# Mutations in a minibinder against phosphoheptose isomerase

A phenylalanine in the N-terminal loop of phosphoheptose isomerase from Bacillota marked the target site, beside helices bearing hydrophobic, polar and charged side chains. The starting minibinder, of 67 residues, met this surface with its own N-terminal loop and its first and third helices. All structures and binding effects described here were computed rather than measured.

Target sequence: MFRRDTMKQIFTHLDQTEYTRTGGEGASYAALLEQFFLVKRERRMVYFIGNGGSAGIATHMSADFLKNGGMRTHSMLEPTTLTCLGNDFGYDFVFSRQLEIIADEGDLLVAISSSGNSPNIVNATQVAREKGCQIVTFTGFKGDNKLRGMGDINVYVPCMEYGPVESIHNMILQQLVDDIVARDGMGMK

Starting binder: MSFFFFDLSEEEFRELKEEMKEFAREYFGPGDEEVQKLLSKLDYFDGSNPWFFVSYFLARLYRLRNR

Modelled complex:
Amino acid sequence: MFRRDTMKQIFTHLDQTEYTRTGGEGASYAALLEQFFLVKRERRMVYFIGNGGSAGIATHMSADFLKNGGMRTHSMLEPTTLTCLGNDFGYDFVFSRQLEIIADEGDLLVAISSSGNSPNIVNATQVAREKGCQIVTFTGFKGDNKLRGMGDINVYVPCMEYGPVESIHNMILQQLVDDIVARDGMGMK
Amino acid sequence: MSFFFFDLSEEEFRELKEEMKEFAREYFGPGDEEVQKLLSKLDYFDGSNPWFFVSYFLARLYRLRNR
């Protein structure tokens, strides 16, 4: 149940959220926003992936970035595709098998995983890198998770609880959409 | 537990709206005009997506804190 104490916890963990680049400096919310603008300017696809609550974030944000952000998005969560790929290849590969076919160089993968270790997200991220995609990752729980080292920018929430982590991932993505809308003068909130 | 999957009755959603107002009052004080303007939009939401409702308002309240 959402209560004021949970809302306060979320603000505390937002303040503690870390932005990192693999092998570099200059990771920040502003750098993340500029990466989204680059993808939009180049008219590249944006793929959102996640499991459970993070699948919900992925589908919602895919729609919001499309409708309000004016970006070319895909959530990779069509049920027939998931059951087909899950049945034929295993659930560890349901996102990676789609990216192998659909992704092109310069596209953006937005990989959302509270643990940062979910096999189907890790596998998809590896394929996206091999295809020359840009990659941003949203993680939480333990700071040594696999996904933190696999993308261009990682957003890490140092919290061991799904609720706050998922809330913060969604809030940061919502802020990105709002900032894209404000700069372009497009869309609705 | 993930917050994304919870459902709320109409009464529970009304209580959530009041919790949001109380959070904002405690955090910002009762006289912040920008906060009150944001909270005036609470009635725009009908409870069909409580997760989006909370995310929407908390994200914007957080931004106001950092002005």

Each variant was made from, and compared with, the best design up to that point, called the parent.

## Asp7Val, Glu15Lys, Glu22Ala and Ser55Thr

In the binder, loop residue Asp7 and first-helix Glu15 had no steady target contact. Glu22 formed a salt bridge with target Arg4, and third-helix Ser55 hydrogen-bonded to target Asn170. Together, the mutations were predicted to improve binding, and this variant became the parent.

Val7 and Lys15 remained uninvolved, while Ala22 touched Arg4 without the salt bridge. Thr55 kept the hydrogen bond and also packed against target Ser167 and Met171. Its extra methyl group may have helped, but no mutation was tested alone.

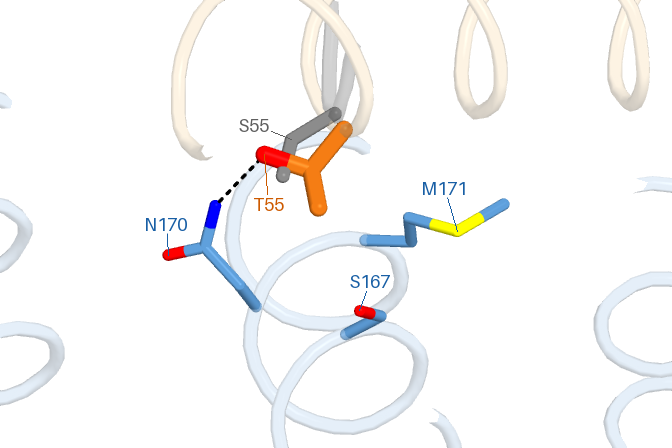
Ser55Thr near target Ser167, Asn170 and Met171, with the old side chain gray, the new one orange and target residues blue. Throughout, dashed lines are the polar contacts of just the one model drawn; a bond that most other predictions lack is treated as absent in the text.

## Glu19Arg

Glu19, in the binder's first helix, formed a salt bridge with target Arg4 and a hydrogen bond to its backbone. Predicted binding was greatly reduced with arginine, and the parent was kept. Arg19 hydrogen-bonded to the backbone of target Phe2 instead. Exchanging an attractive charge for a repulsive one beside Arg4 probably explained the loss.

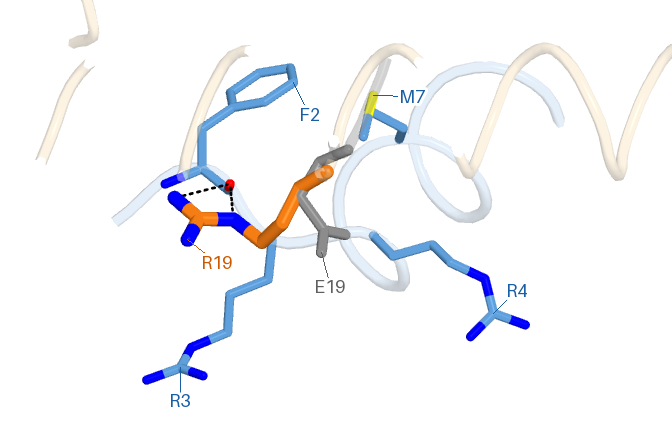
Glu19Arg with target Phe2, Arg3, Arg4 and Met7.

## Arg60Ile

Binder Arg60, in the third helix, lay against target Gln174 and paired with Asp178. Isoleucine was expected to reduce affinity sharply and was not adopted. Short and uncharged, it made no steady target contact. Binder Arg63 picked up a salt bridge to Asp178, but this apparently could not compensate.

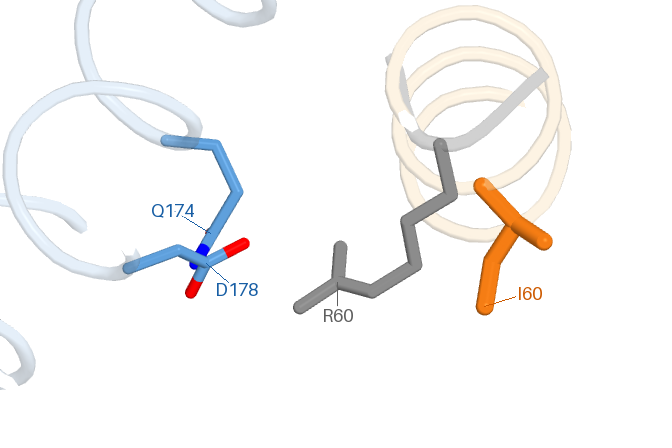
Arg60Ile with target Gln174 and Asp178.

## Met1Tyr, Phe4Ala, Phe52Leu and Tyr62Met

In the binder loop, Met1 made a backbone hydrogen bond with target Gly163, and Phe4 covered target Gly53 and Gly56. In the third helix, Phe52 touched target His60 and Asn170, while Tyr62 contacted target Phe11 and Leu14 and hydrogen-bonded to Asp15. The combination was predicted to weaken binding and was discarded.

Tyr1 added packing and hydrogen bonds, including one to target Ser167. However, Ala4 only grazed the target, Leu52 lost steady contact, and Met62 turned toward target Met171 and Gln175, giving up Asp15. Losing these aromatic contacts may have outweighed the gains, although individual effects were unresolved.

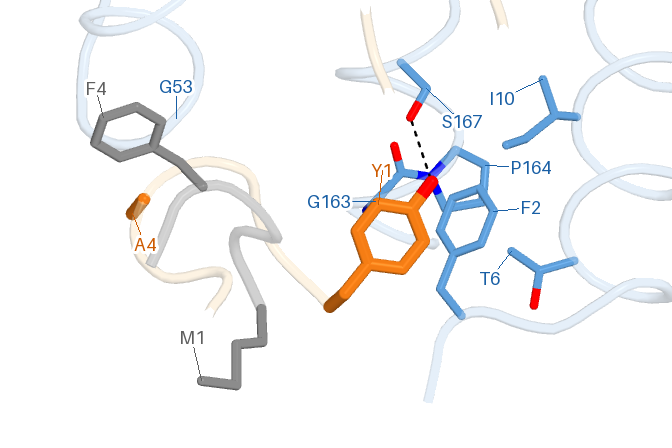
Met1Tyr and Phe4Ala, with the old binder laid onto the new pose, near target Phe2, Thr6, Gly53, Gly163, Pro164 and Ser167.

## Phe4Met, Trp51Phe, Phe52Tyr and Leu58Gln

Binder Phe4 rested on the target glycines and Phe52 on His60 and Asn170. Also in the third helix, Trp51 contacted target Phe2, Ile57, Glu166, Ser167 and Asn170, and Leu58 sat among target Met7, Ile10, Phe11 and Met171. This set was predicted to impair binding severely, so the parent stood.

Met4 and Tyr52 made only marginal contact, and Phe51 made none that persisted. Gln58 hydrogen-bonded to Ser167 but left Ile10 and Phe11. A polar amide in this hydrophobic patch was a plausible liability, though blame could not be assigned.

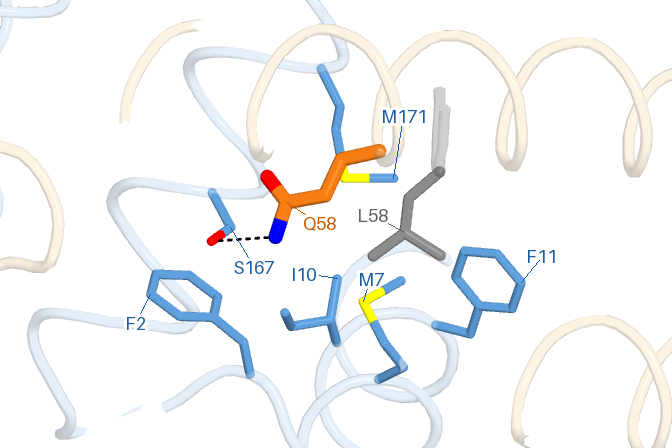
Leu58Gln with target Phe2, Met7, Ile10, Phe11, Ser167 and Met171.

## Leu61Glu

Leu61, in the binder's third helix, only brushed target Phe11. With glutamate, predicted binding was much reduced, and the mutation was rejected. The complex could not be modelled with confidence, leaving its contacts unknown. A charge beside the hydrophobic patch might have disturbed docking or the binder's own packing.

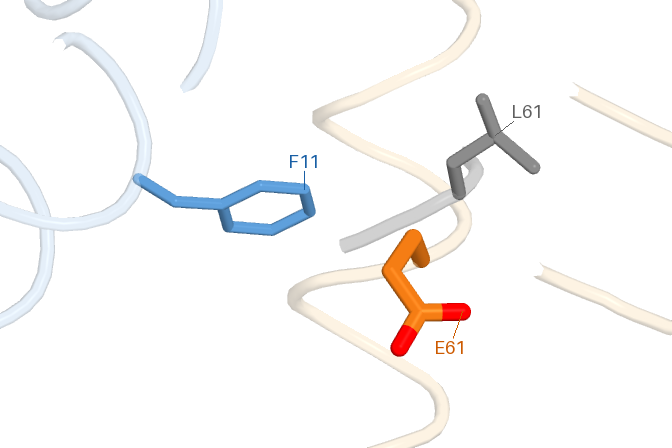
Leu61Glu with target Phe11.

## Tyr27Gln

Binder Tyr27, in the first helix, packed against target Phe11. Glutamine was expected to enhance affinity and was carried forward. Gln27 touched Phe11 only lightly, while binder Arg65 gained contact with that ring. Removing the bulky tyrosine may have made room for Arg65, but the contacts offered no firm explanation.

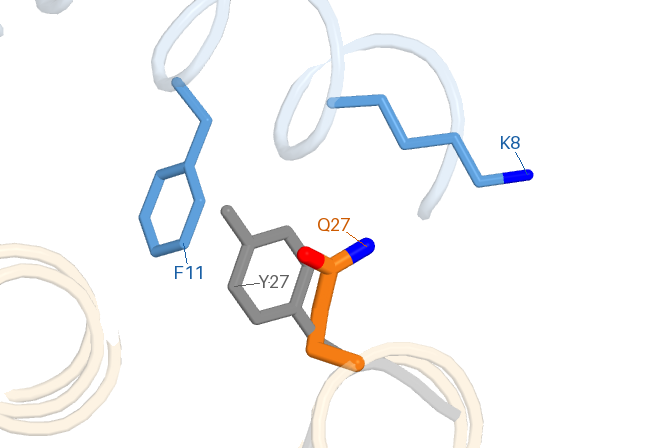
Tyr27Gln with target Lys8 and Phe11.

## Leu16Met

Leu16, in the binder's first helix, rested against target Phe2. Methionine was predicted to weaken binding, and leucine was retained. Met16 still reached Phe2, but binder Trp51 lost that contact and binder Glu26 lost its salt bridge to target Lys8. The longer, more flexible side chain may have unsettled neighboring interactions, despite some new packing elsewhere.

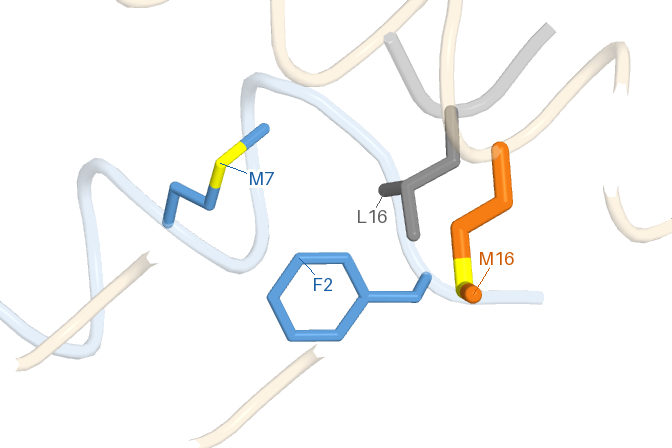
Leu16Met with target Phe2 and Met7.

## Arg63Glu

Binder Arg63, late in the third helix, lay along target Gln175 and formed a salt bridge with Asp179. The charge reversal was expected to reduce affinity and was dropped. Glu63 lost the bridge and scarcely reached Gln175. A carboxylate was probably ill suited to the acidic surface formed by target Asp178 and Asp179.

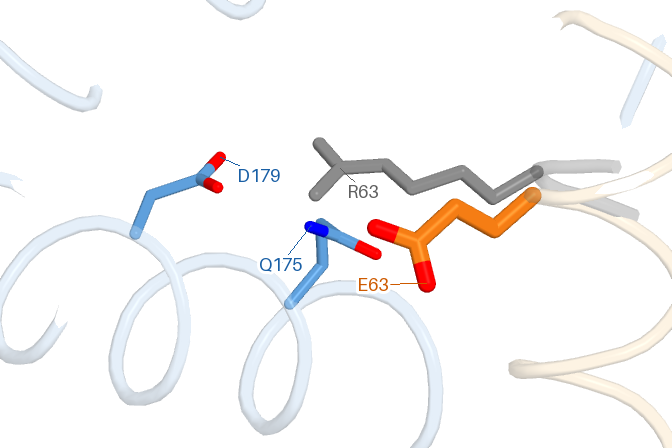
Arg63Glu with target Gln175 and Asp179.

## Trp51Phe

Binder Trp51 packed against target Phe2, Ile57, Glu166, Ser167 and Asn170, and hydrogen-bonded to Ser167. On its own, phenylalanine was predicted to strengthen binding, giving a new parent.

Phe51 gave up Phe2 and the hydrogen bond but kept the other contacts. Binder Thr55 gained packing with Asn170, and binder Ala59 and Arg60 with target Gln174. The smaller ring may have let the third helix settle more closely. The earlier combination containing this mutation had thus been a poor guide to its individual effect.

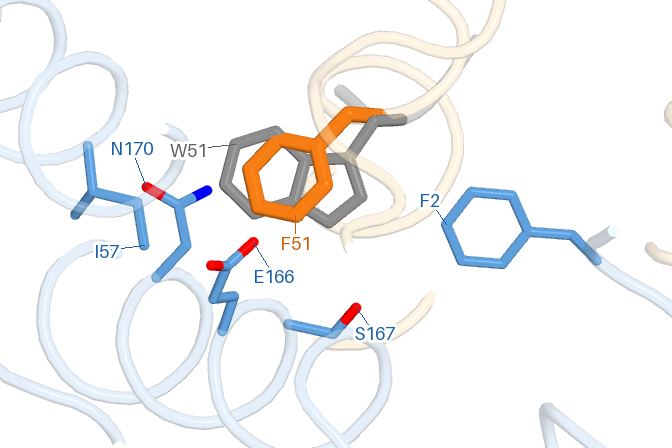
Trp51Phe with target Phe2, Ile57, Glu166, Ser167 and Asn170.

## Phe51Ile

The newly introduced binder Phe51 lay against target Ile57, Glu166, Ser167 and Asn170. Predicted binding was greatly reduced with isoleucine, so phenylalanine stayed. Ile51 touched only target Phe2, and binder Leu58 lost target Ile10 and Phe11. Hydrophobicity alone seemed insufficient: a short, branched side chain probably could not fill the space occupied by a flat ring.

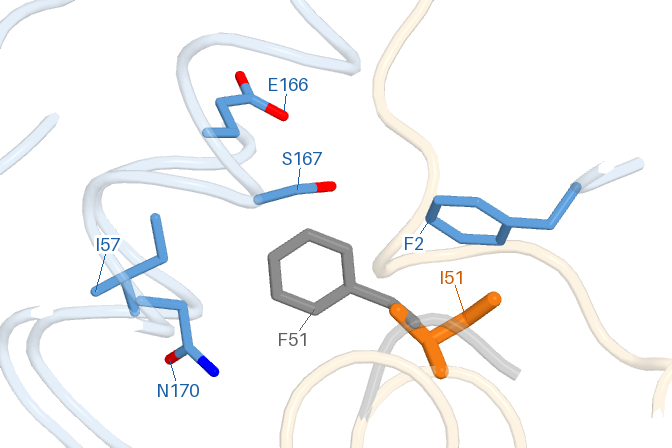
Phe51Ile with target Phe2, Ile57, Glu166, Ser167 and Asn170.

## Phe5Met

Phe5, in the binder loop, covered target Gly52 and Gly53. Methionine was predicted to impair binding and was not kept. Met5 found no stable contact. Glycines leave the backbone exposed, and a rigid ring probably lay against it better than a flexible chain.

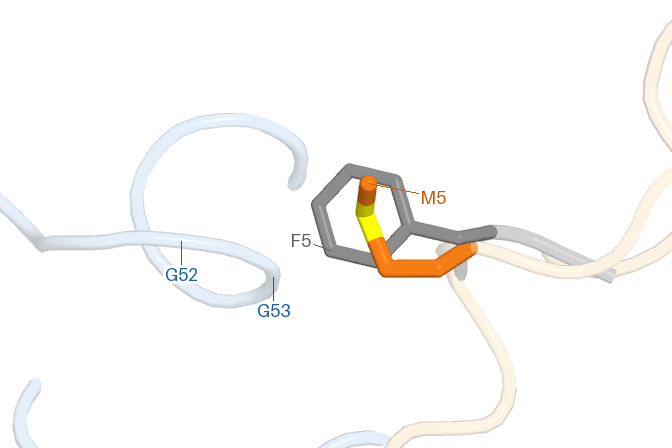
Phe5Met with target Gly52 and Gly53.

## Phe3Glu

Phe3, in the same binder loop, sat among target Phe2, Thr6, Gly163 and Pro164. Glutamate was expected to reduce affinity, and the parent was retained. Glu3 made only a hydrogen bond to the backbone of target Met1. The hydrogen bonds from binder Met1 to target Gly163 and from binder Ser2 to target Glu166 also disappeared, suggesting that the ring had helped position the loop.

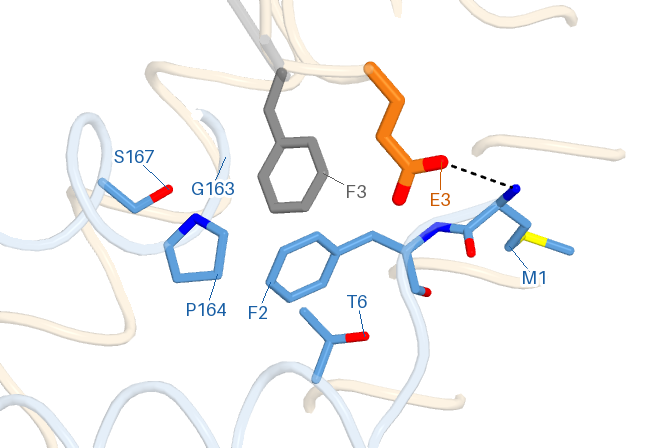
Phe3Glu with target Met1, Phe2, Thr6, Gly163, Pro164 and Ser167.

## Leu16Ala, Met20Tyr, Phe23Trp and Phe51Tyr

In the binder's first helix, Leu16 touched target Phe2, Met20 touched target Met7, and Phe23 spanned target Arg4, Met7, Lys8 and Phe11. Binder Phe51 lay between target Ile57 and the helix carrying Asn170. These mutations were predicted to weaken binding greatly and were set aside.

The binder shifted on the target. Ala16 and Tyr20 kept their partners, Trp23 lost Arg4, and Tyr51 traded its contacts for target Gly56. The enlarged side chains may have forced the movement, but no single cause was isolated.

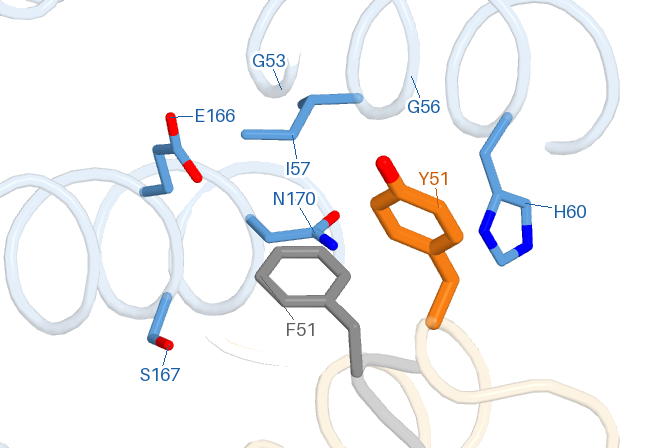
Phe51Tyr with target Gly53, Gly56, Ile57, His60, Glu166, Ser167 and Asn170.

## Met20Leu

Binder Met20 packed against target Met7 from the first helix. Predicted binding was essentially unchanged with leucine, and the parent remained in place. Leu20 preserved the contact, suggesting that either medium-sized hydrophobic side chain could serve here.

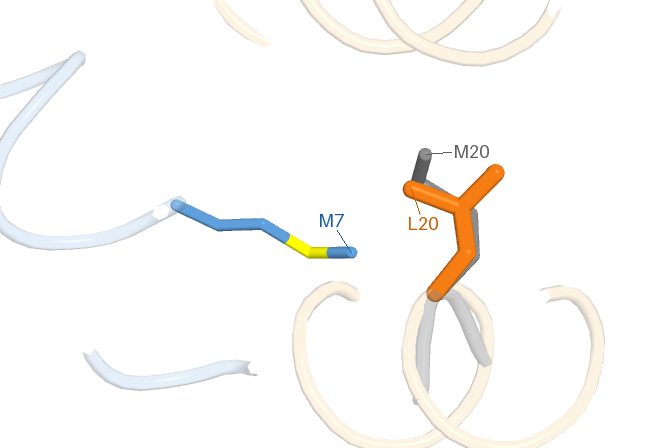
Met20Leu with target Met7.

## Phe3Met, Phe4Asn, Phe23Trp and Thr55Ser

Binder Phe3 contacted target Phe2, Thr6, Gly163 and Pro164, and Phe4 covered target Gly53 and Gly56. Phe23 spanned target Arg4, Met7, Lys8 and Phe11, while Thr55 met target Ser167, Asn170 and Met171. The variant was expected to reduce affinity substantially and was rejected.

Met3 and Asn4 only skimmed target Glu166, and Trp23 lost Arg4 and Lys8. Ser55 kept its hydrogen bond to Asn170 but left Ser167 and Met171. Binder Glu19 also lost its salt bridge to Arg4. Diminished packing across several regions probably contributed, in unknown proportions.

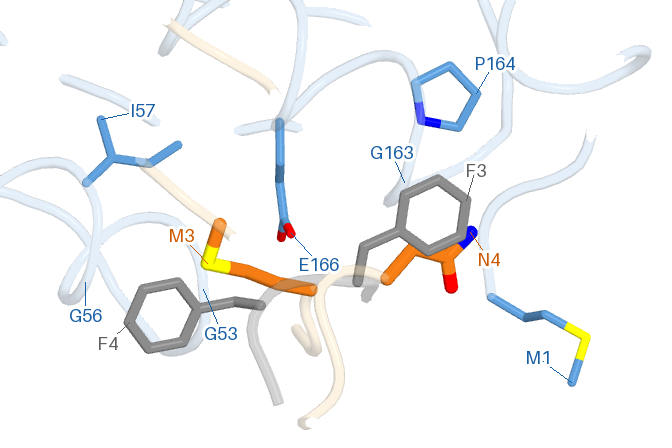
Phe3Met and Phe4Asn with target Met1, Gly53, Gly56, Ile57, Gly163, Pro164 and Glu166.

## The resulting design

The best design carried Asp7Val, Glu15Lys, Glu22Ala, Tyr27Gln, Trp51Phe and Ser55Thr. Its interface was modelled with confidence, and predicted binding was greatly improved over the start.

Final binder: MSFFFFVLSEEEFRKLKEEMKAFAREQFGPGDEEVQKLLSKLDYFDGSNPFFFVTYFLARLYRLRNR

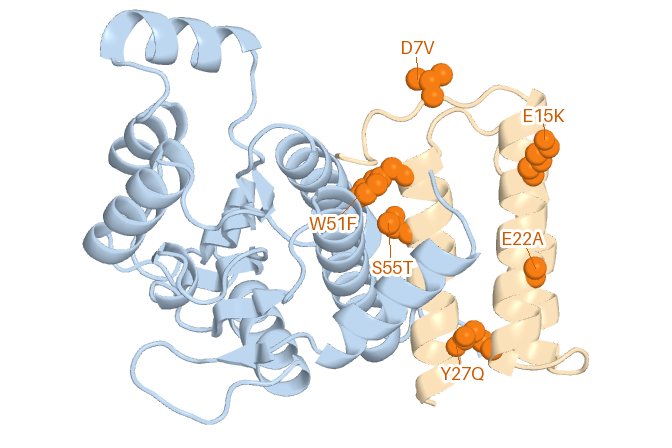
The final complex, with the target pale blue, the binder pale orange and side chains that differ from the start shown as orange spheres.

## What the predictions favored

The predictions favored aromatic rings in the binder loop: Phe3 beside target Phe2 and Pro164, and Phe5 over the target glycines. At binder position 51, phenylalanine was preferred to tryptophan or isoleucine. Leucine suited position 16, methionine or leucine suited position 20, and glutamine outperformed tyrosine at 27.

Binder Phe23 and Leu58 covered the hydrophobic patch around target Met7 and Phe11, with Phe4, Phe52, Thr55 and Tyr62 extending the interface. These positions were changed only in combinations, so their requirements were less certain.

Complementary charges were favored around this core: binder Glu19 facing target Arg4, and binder Arg60 and Arg63 facing target Asp178 and Asp179. The predictions argued against removing or reversing those charges, replacing the loop's rings with flexible or polar side chains, and, more tentatively, putting an acid in place of binder Leu61.